# Side-chain swaps in a minibinder against a STAS/SEC14 domain protein

The target was a STAS/SEC14 domain-containing protein from Archangiaceae.

Target sequence: MNPISDIQEDDSLWPLLIVRFVGEPTTPQAEAHLQRMETVLERGERYVALFDSSGVTGMGLAEQRHLQAAWMRKHDARLRELRLGATYVMHSPVFWLTVNVVLSLKPSPSPYFITTKMDEAAEWAAKRLDEDGQEAAARRVREQFRLLPGRKTGTG

Starting binder sequence: MTREEKADKLSDLIYEIGELAIELGDKNEKLSIKIGDKDLSLKTDSKEVREKFEVFKDLVKEFEKEN

A model of the two together, with the target as the first chain:
């Protein structure tokens, strides 16, 4: 029995890239996703990634984690150049802890932020865009996610 | 074994512990770990998950000493 699953890239708010994980993605779906992420890097533009795992119901496969890790190593230089940040939306406290531990043990090519709330992830991403001088893009993100306008958060 | 290979093995281990916690439906006891400046916690009510996590914490402490 194979319930509906997918990995979807949404660039409608570019330079915010939203990656949505639905159900329990298969290894071919993970490979196809990674191929599409190569195309994202080929754009040659700075961006922020938001990984939305709120629709994930399974445990994931170690094979897929290893594919992702290998992909990240292969593209480390481009990720350090182009990815302004990565934010992660988790709905499982166990996976929130797990991902926090994993990311704490390994070098990251960019700043990151892990949360259980989409609005917190979206605001964090918008702040990354503001800090890069992309205020119009940050405004579009805040409007799409209906965040409060006006205040600059994270000035220190 | 390289530091990267050790980090990969620790990553696989915490995922295995997390998968076990999900399978057992654990909800109520706090797990905590400190890595560098981060202070991370989770609740579980499984003795087995808690015991594996304590072993994991010891392995992370040894890993950090190598820095």
């Amino acid at each position: 029995m194979n319930p509906i699953s997918d990995i979807q890239e949404d660039d409608s708010l570019w330079p915010l890239l939203i990656v949505r994980f639905v159900g329990e993605p298969t290894t071919p779906q993970a490979e196809a996703h990674l191929q599409r992420m190569e195309t994202v890097l080929e754009r040659g533009e700075r961006y922020v990634a938001l990984f939305d795992s709120s629709g994930v119901t399974g445990m994931g496969l170690a094979e897929q984690r290893h594919l992702q890790a290998a992909w990240m190593r292969k593209h480390d230089a481009r990720l350090r150049e182009l990815r302004l940040g990565a934010t992660y939306v988790m709905h499982s406290p166990v996976f929130w802890l797990t991902v926090n531990v994993v990311l704490s043990l390994k070098p990251s090519p960019s700043p990151y932020f892990i949360t259980t709330k989409m609005d917190e992830a979206a605001e964090w991403a918008a702040k990354r865009l503001d800090e890069d001088g992309q205020e119009a893009a940050a405004r579009r993100v805040r409007e799409q996610f209906r965040l409060l306008p006006g205040r600059k958060t994270g000035t220190g | 074994m390289t530091r990267e290979e050790k980090a990969d093995k620790l990553s696989d281990l915490i995922y295995e512990i997390g998968e076990l916690a999900i399978e057992l439906g654990d909800k109520n006891e706090k797990l905590s770990i400190k890595i560098g400046d981060k202070d991370l916690s989770l609740k579980t009510d499984s003795k087995e998950v808690r015991e594996k996590f304590e072993v994991f914490k010891d392995l992370v402490k040894e890993f950090e000493k190598e820095n």

All structures and binding effects described here, however plausible, were computed rather than measured.

## Step 1: A7→G, L42→F and F63→I

In the starting binder, the first template, A7 in helix 1 grazed target L105 and K106, L42 in strand 2 lay against target V94 and L97, and F63 in helix 2 covered target L105. With A7→G, L42→F and F63→I installed, the design was predicted to be a far inferior binder and was dropped. No reliable bound arrangement emerged. Glycine may have loosened the helix, or the reshaped hydrophobic side chains may have fitted poorly.

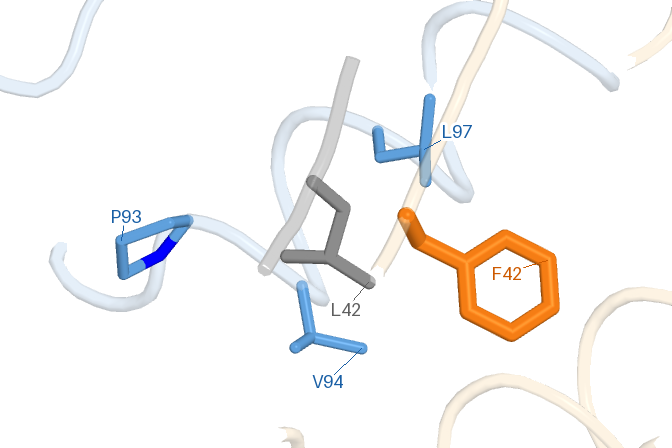
L42→F beside target P93, V94 and L97, with the old side chain gray, the new one orange and target residues blue. Each close-up shows one of several predicted models, with close polar atoms joined by dashes; the text counts only contacts that most of the models share.

## Step 2: I22→L

Binder I22, in helix 1, rested on target V94 and F95. The swap I22→L was expected to leave the complex about as stable, and the template stayed. Leucine kept these partners and also reached target M59, suggesting that either isomer suited this hydrophobic patch.

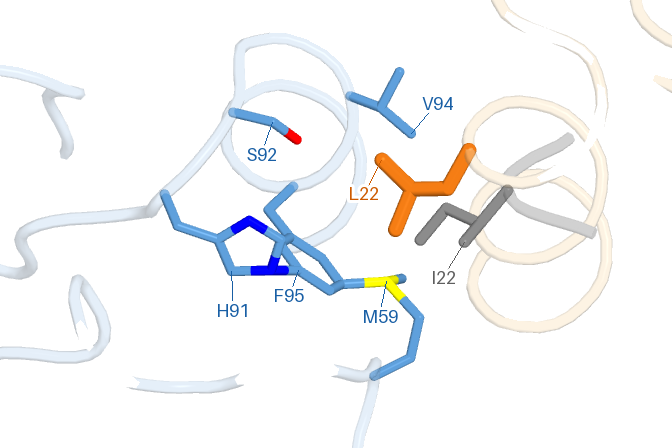
I22→L beside target M59, V94 and F95.

## Step 3: S11→N, Y15→W and I22→V

Along binder helix 1, S11 touched target V102, Y15 spanned target R65, F95, T98 and V102, and I22 met target V94 and F95. The binder bearing S11→N, Y15→W and I22→V was predicted to engage the target less tightly than the template and was discarded. N11 still touched target V102, W15 added target M59 and V99, and V22 lost target F95. The tryptophan's broader reach came with no net benefit, though no single swap could be blamed.

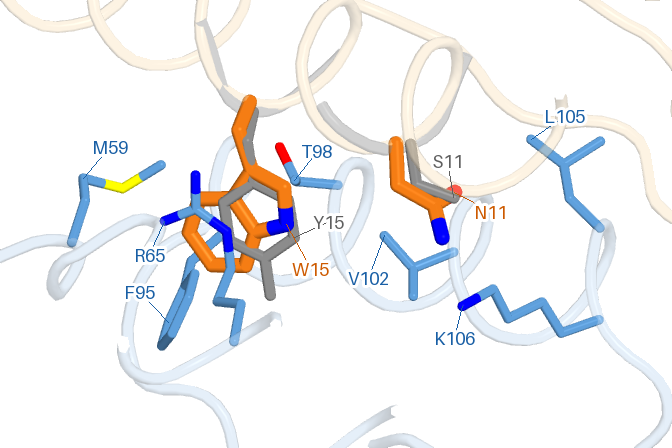
Y15→W and S11→N beside target M59, R65, F95, T98 and V102.

## Step 4: L42→M

Binder L42 lay on target V94 and L97. With L42→M installed, the design was modelled as a roughly equivalent binder and was not retained. Methionine kept the same partners, and binder I35 gained target L105. A flexible nonpolar chain could apparently stand in for leucine.

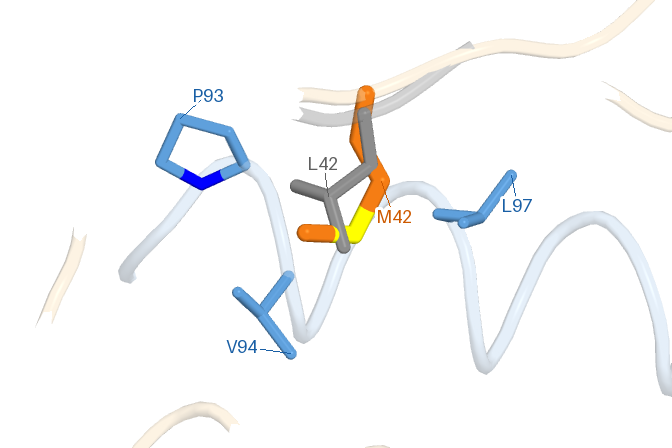
L42→M beside target P93, V94 and L97.

## Step 5: I33→T, S41→Y and L42→I

In the binder's strands, I33 brushed target V101, S41 brushed target L97, and L42 sat against target V94 and L97. Together, I33→T, S41→Y and L42→I were expected to weaken the complex, so the template stood. T33 and I42 had no lasting target contact, and Y41 only skimmed target L97. The combination, which put a more polar residue at position 33, may have unsettled the packing of the strands.

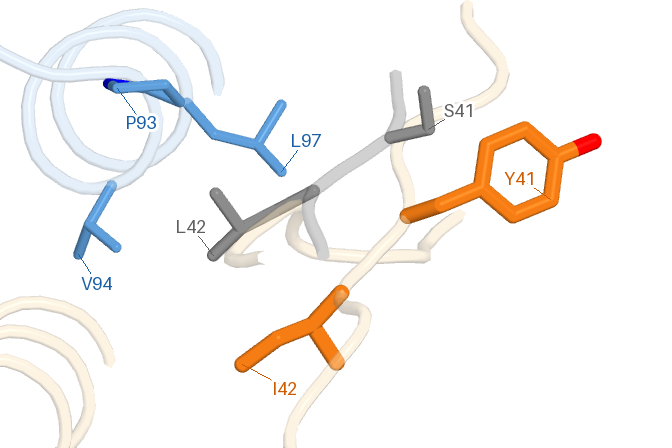
L42→I and S41→Y beside target P93, V94 and L97.

## Step 6: G18→A

Binder G18, in helix 1, scarcely reached target V94 and T98. The binder bearing G18→A was predicted to engage the target about as tightly as the template, which was kept. The added methyl group settled against target T98, a contact apparently too small to matter alone.

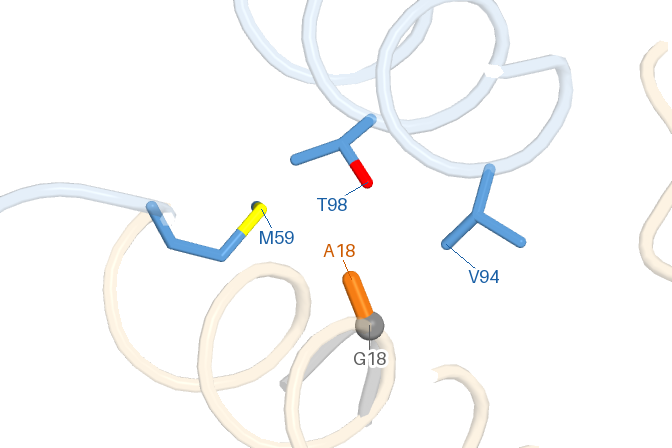
G18→A beside target M59, V94 and T98.

## Step 7: S11→L, D12→Q and I35→S

In binder helix 1, S11 touched target V102 and D12 hydrogen-bonded to target H66, while I35 in strand 1 leaned on target V101 and S104. With S11→L, D12→Q and I35→S installed, the design was computed to be a much poorer binder and was rejected. It could not be placed on the target with confidence. Crowding at position 11 and lost hydrophobic surface at position 35 were both possible causes.

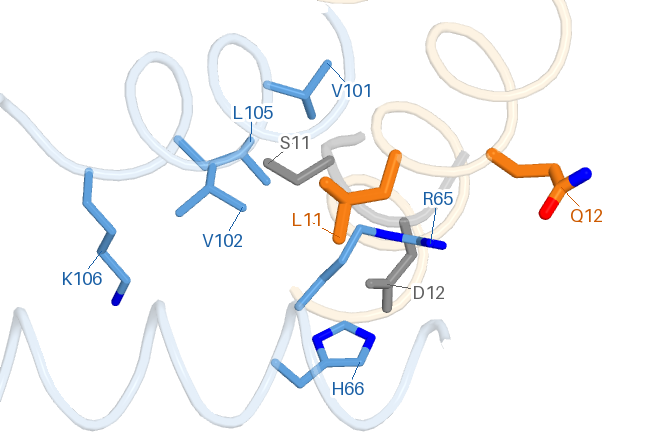
S11→L and D12→Q beside target R65, H66 and V102.

## Step 8: I14→W

Binder I14, in helix 1, pressed against target T98 and V101. The swap I14→W was expected to weaken the complex and was not kept. Tryptophan retained those partners, reached target L97 and hydrogen-bonded to target T98, so the contacts did not explain the decline. The large ring may have strained a site better sized for isoleucine.

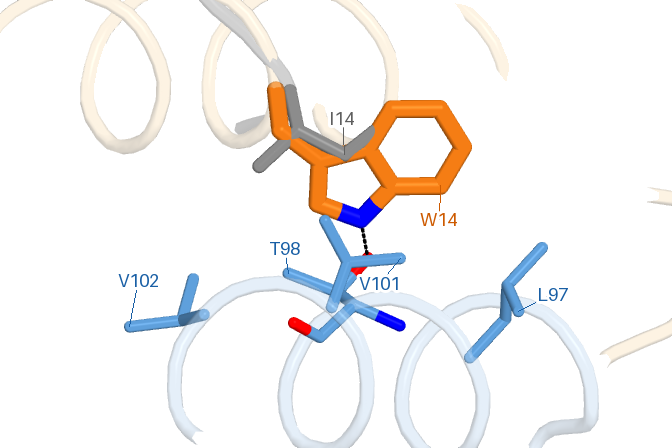
I14→W beside target L97, T98, V101 and V102.

## Step 9: D12→G

Binder D12 formed a hydrogen bond with target H66. The binder bearing D12→G was modelled as engaging the target about as tightly as the template, which remained in place. Glycine made no persistent contact, implying that the bond contributed little here, perhaps because water competed for it.

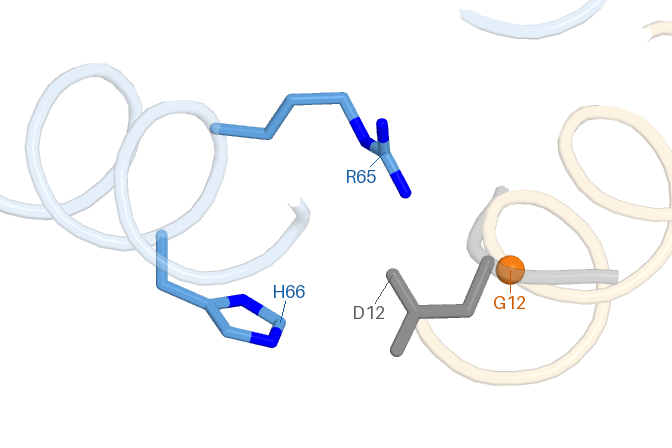
D12→G beside target R65 and H66.

## Step 10: L13→F, G18→A and L24→K

In binder helix 1, L13 and L24 had no regular target partners, and G18 grazed target V94 and T98. With L13→F, G18→A and L24→K installed, the design was predicted to be a superior binder and became the template. A18 met target T98, while F13 and K24 stayed off the interface. Because G18→A alone had been neutral, the gain seemed to need at least one of the other swaps, possibly through better packing or surface polarity within the binder.

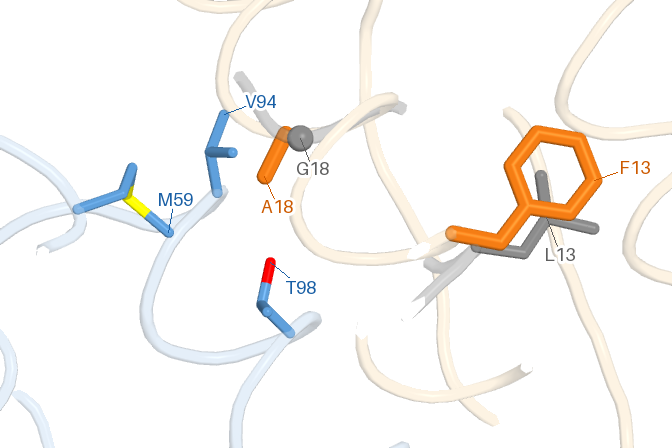
G18→A and L13→F, shown with target M59, V94 and T98.

## Step 11: A18→Y

In the new template, binder A18 rested on target T98. The swap A18→Y was expected to weaken the complex greatly and was discarded. Tyrosine lay against target V94 and L97 instead, and binder A21, I22 and K38 lost their packing against target V94, F95 and Y112, respectively. A gap that accepted glycine or alanine was probably too narrow for the ring.

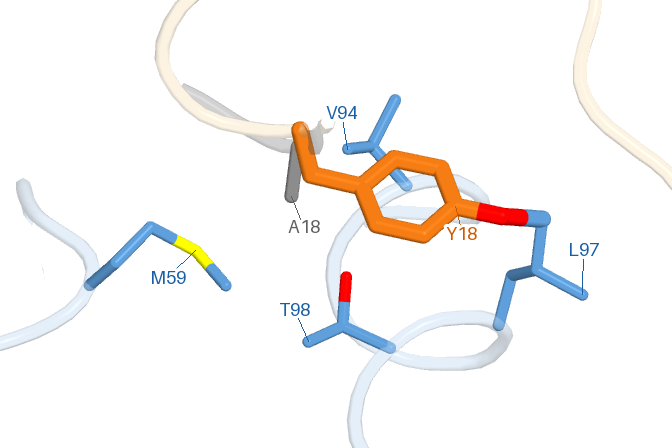
A18→Y beside target M59, V94, L97 and T98.

## Step 12: I22→L, D26→P and L42→M

Binder I22 contacted target V94 and F95, and binder L42 contacted target V94 and L97, whereas D26 sat in a binder loop without a steady partner. The binder bearing I22→L, D26→P and L42→M was predicted to hold the target about as tightly as the template and was not adopted. Binder L22 and A18 gained target M59, P26 stayed clear, and M42 kept only target L97. Binder I35 lost target V101 and binder V60 lost target L105, so gains and losses may have cancelled.

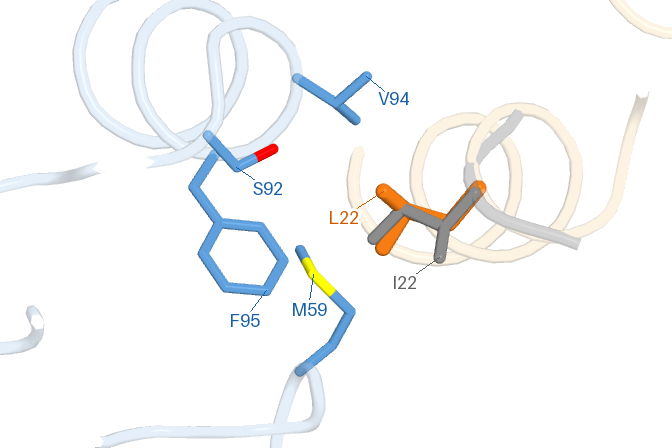
I22→L beside target M59, S92, V94 and F95.

## Step 13: K9→E

Binder K9, in helix 1, had no sustained contact with the target. With K9→E installed, the design was computed to be an essentially equivalent binder, and the template was unchanged. Glutamate also found no partner, which probably explained why the charge reversal was tolerated.

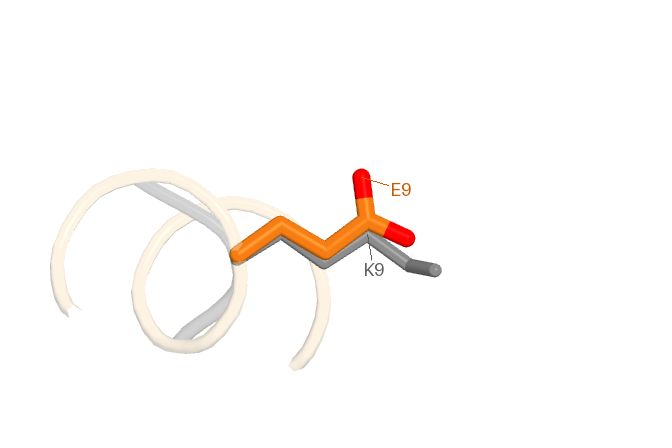
K9→E, with no target residue near enough to be drawn.

## Step 14: E19→F, I22→V and I33→W

In binder helix 1, E19 lay on target M59 and I22 on target V94 and F95, while I33 in strand 1 just reached target V101. The swaps E19→F, I22→V and I33→W were expected to weaken the complex and were dropped. F19 lost target M59, V22 kept its partners, and binder A18 gained target F95. W33 settled on target V101 as binder L40 left it, suggesting displacement by the bulky ring, although that swap was not tested alone.

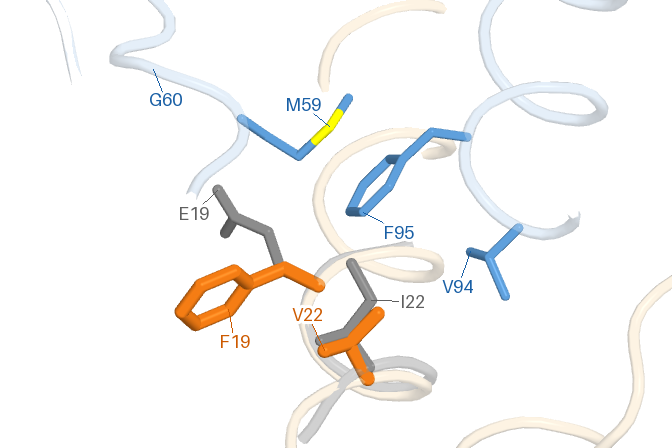
I22→V and E19→F beside target M59, G60, V94 and F95.

## Step 15: L42→I

Binder L42 still touched target V94 and L97. The binder bearing L42→I was predicted to engage the target about as tightly as the template, and leucine was retained. Isoleucine preserved these contacts, though binder I35 and V60 parted from target V101 and L105, respectively. This tolerance suggested that L42→I alone had not caused the decline in step 5.

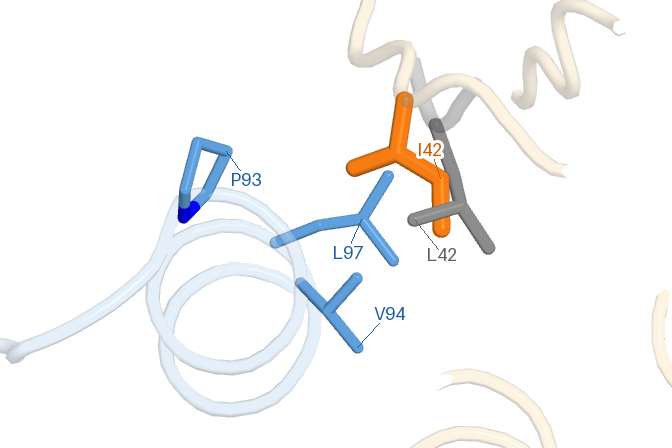
L42→I beside target P93, V94 and L97.

## Step 16: E19→D

Binder E19 leaned on target M59. With E19→D installed, the design was modelled as a comparable binder and was not carried forward. The shorter aspartate only grazed target M59, and binder A7 lost target K106. Neither contact appeared to be essential.

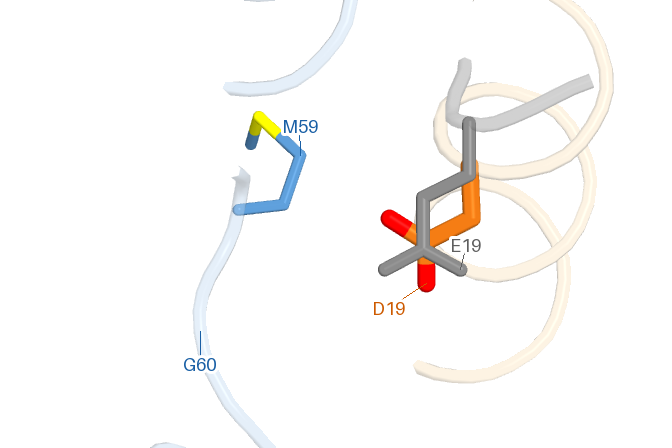
E19→D beside target M59 and G60.

## Step 17: K27→G

Binder K27 lay in a loop, with no consistent target contact. The swap K27→G was expected to strengthen the complex, and this design became the template. G27 itself stayed off the target, but binder I14 gained target L97 and binder K38 gained a hydrogen bond to the backbone of target N100. Binder A21 and L42 lost target V94, and binder V60 lost target L105. Glycine permits unusual backbone angles and may have relaxed the loop, letting the helix and strands seat differently.

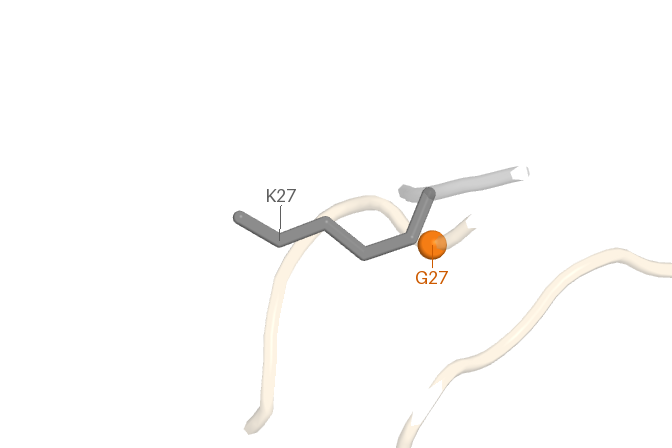
K27→G, with no target residue near enough to be drawn.

## Step 18: A7→K, D8→V and I14→Y

In binder helix 1, A7 nestled against target L105 and K106, D8 formed salt bridges with target R73 and K106, and I14 touched target L97, T98 and V101. The binder bearing A7→K, D8→V and I14→Y was predicted to engage the target far less tightly than the template and was rejected. Its bound position was too uncertain to assign contacts. Adding a lysine and removing an aspartate beside basic target residues may have caused repulsion, and tyrosine may have crowded position 14.

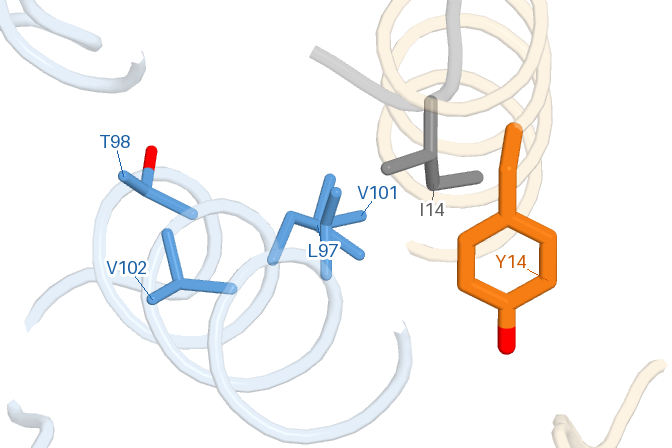
I14→Y beside target L97, T98, V101 and V102.

## Step 19: D8→E, I14→V and L40→F

Binder D8 paired with target R73 and K106, and binder I14 met target L97, T98 and V101. L40, in binder strand 2, lay among target W96, L97, N100 and V101. With D8→E, I14→V and L40→F installed, the design was predicted to be a far inferior binder, and the template stood.

E8 kept the bridge to target R73 but traded target K106 for H66, V14 reached only target V101, and F40 exchanged target W96 for S104. Binder V60 regained target L105, but binder K38 lost its hydrogen bonds to target N100 and S104. Thinner central packing and a shifted strand may both have contributed.

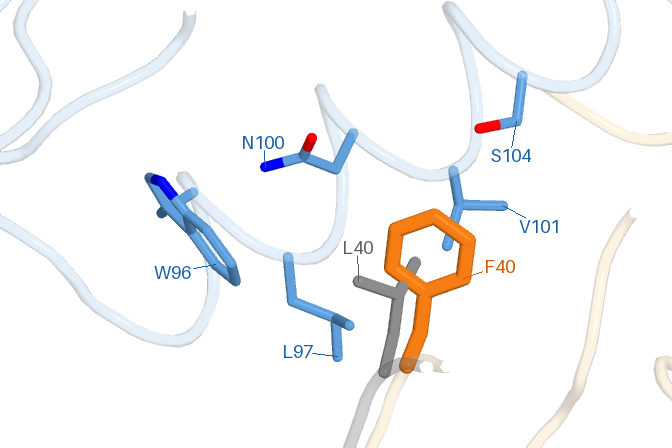
L40→F beside target W96, L97, N100, V101 and S104.

## Final design and interface preferences

The best design came from step 17 and carried L13→F, G18→A, L24→K and K27→G. It was predicted to bind far better than the starting design, and its interface was modelled with confidence.

Final sequence: MTREEKADKLSDFIYEIAELAIEKGDGNEKLSIKIGDKDLSLKTDSKEVREKFEVFKDLVKEFEKEN

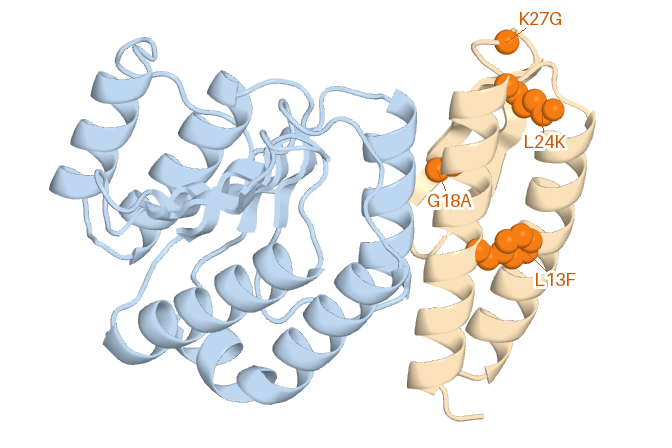
The final complex, with the target pale blue, the binder pale orange and side chains that differ from the start as orange spheres.

The predictions favored hydrophobic cover for the target helix running from V94 to L105. Binder I14 and L40 supplied medium-sized aliphatic chains around target L97 and V101, with F56 also on V101, while binder A7, L10, I35 and F63 gathered around target L105. Binder Y15 laid an aromatic ring across target M59, R65, T98 and V102. Binder position 18 needed a small residue, position 22 accepted isoleucine or leucine, and position 42 accepted leucine, methionine or isoleucine.

Polar contacts bordered this patch in the favored design. The binder's acidic E4 and D8 faced target R73, D8 also paired with target K106, and binder K38 hydrogen-bonded to target N100, S104 and Y112, although none of these binder residues was swapped alone. Binder positions 9, 12 and 19 tolerated the single swaps tried.

The predictions disfavored large aromatic rings at binder positions 14 and 18. Less certainly, because the swaps came in groups, they also disfavored polar residues at 33 and 35 and the loss of aspartate at 8. Extra contacts were a poor guide to predicted binding, and both improvements involved binder positions away from the interface.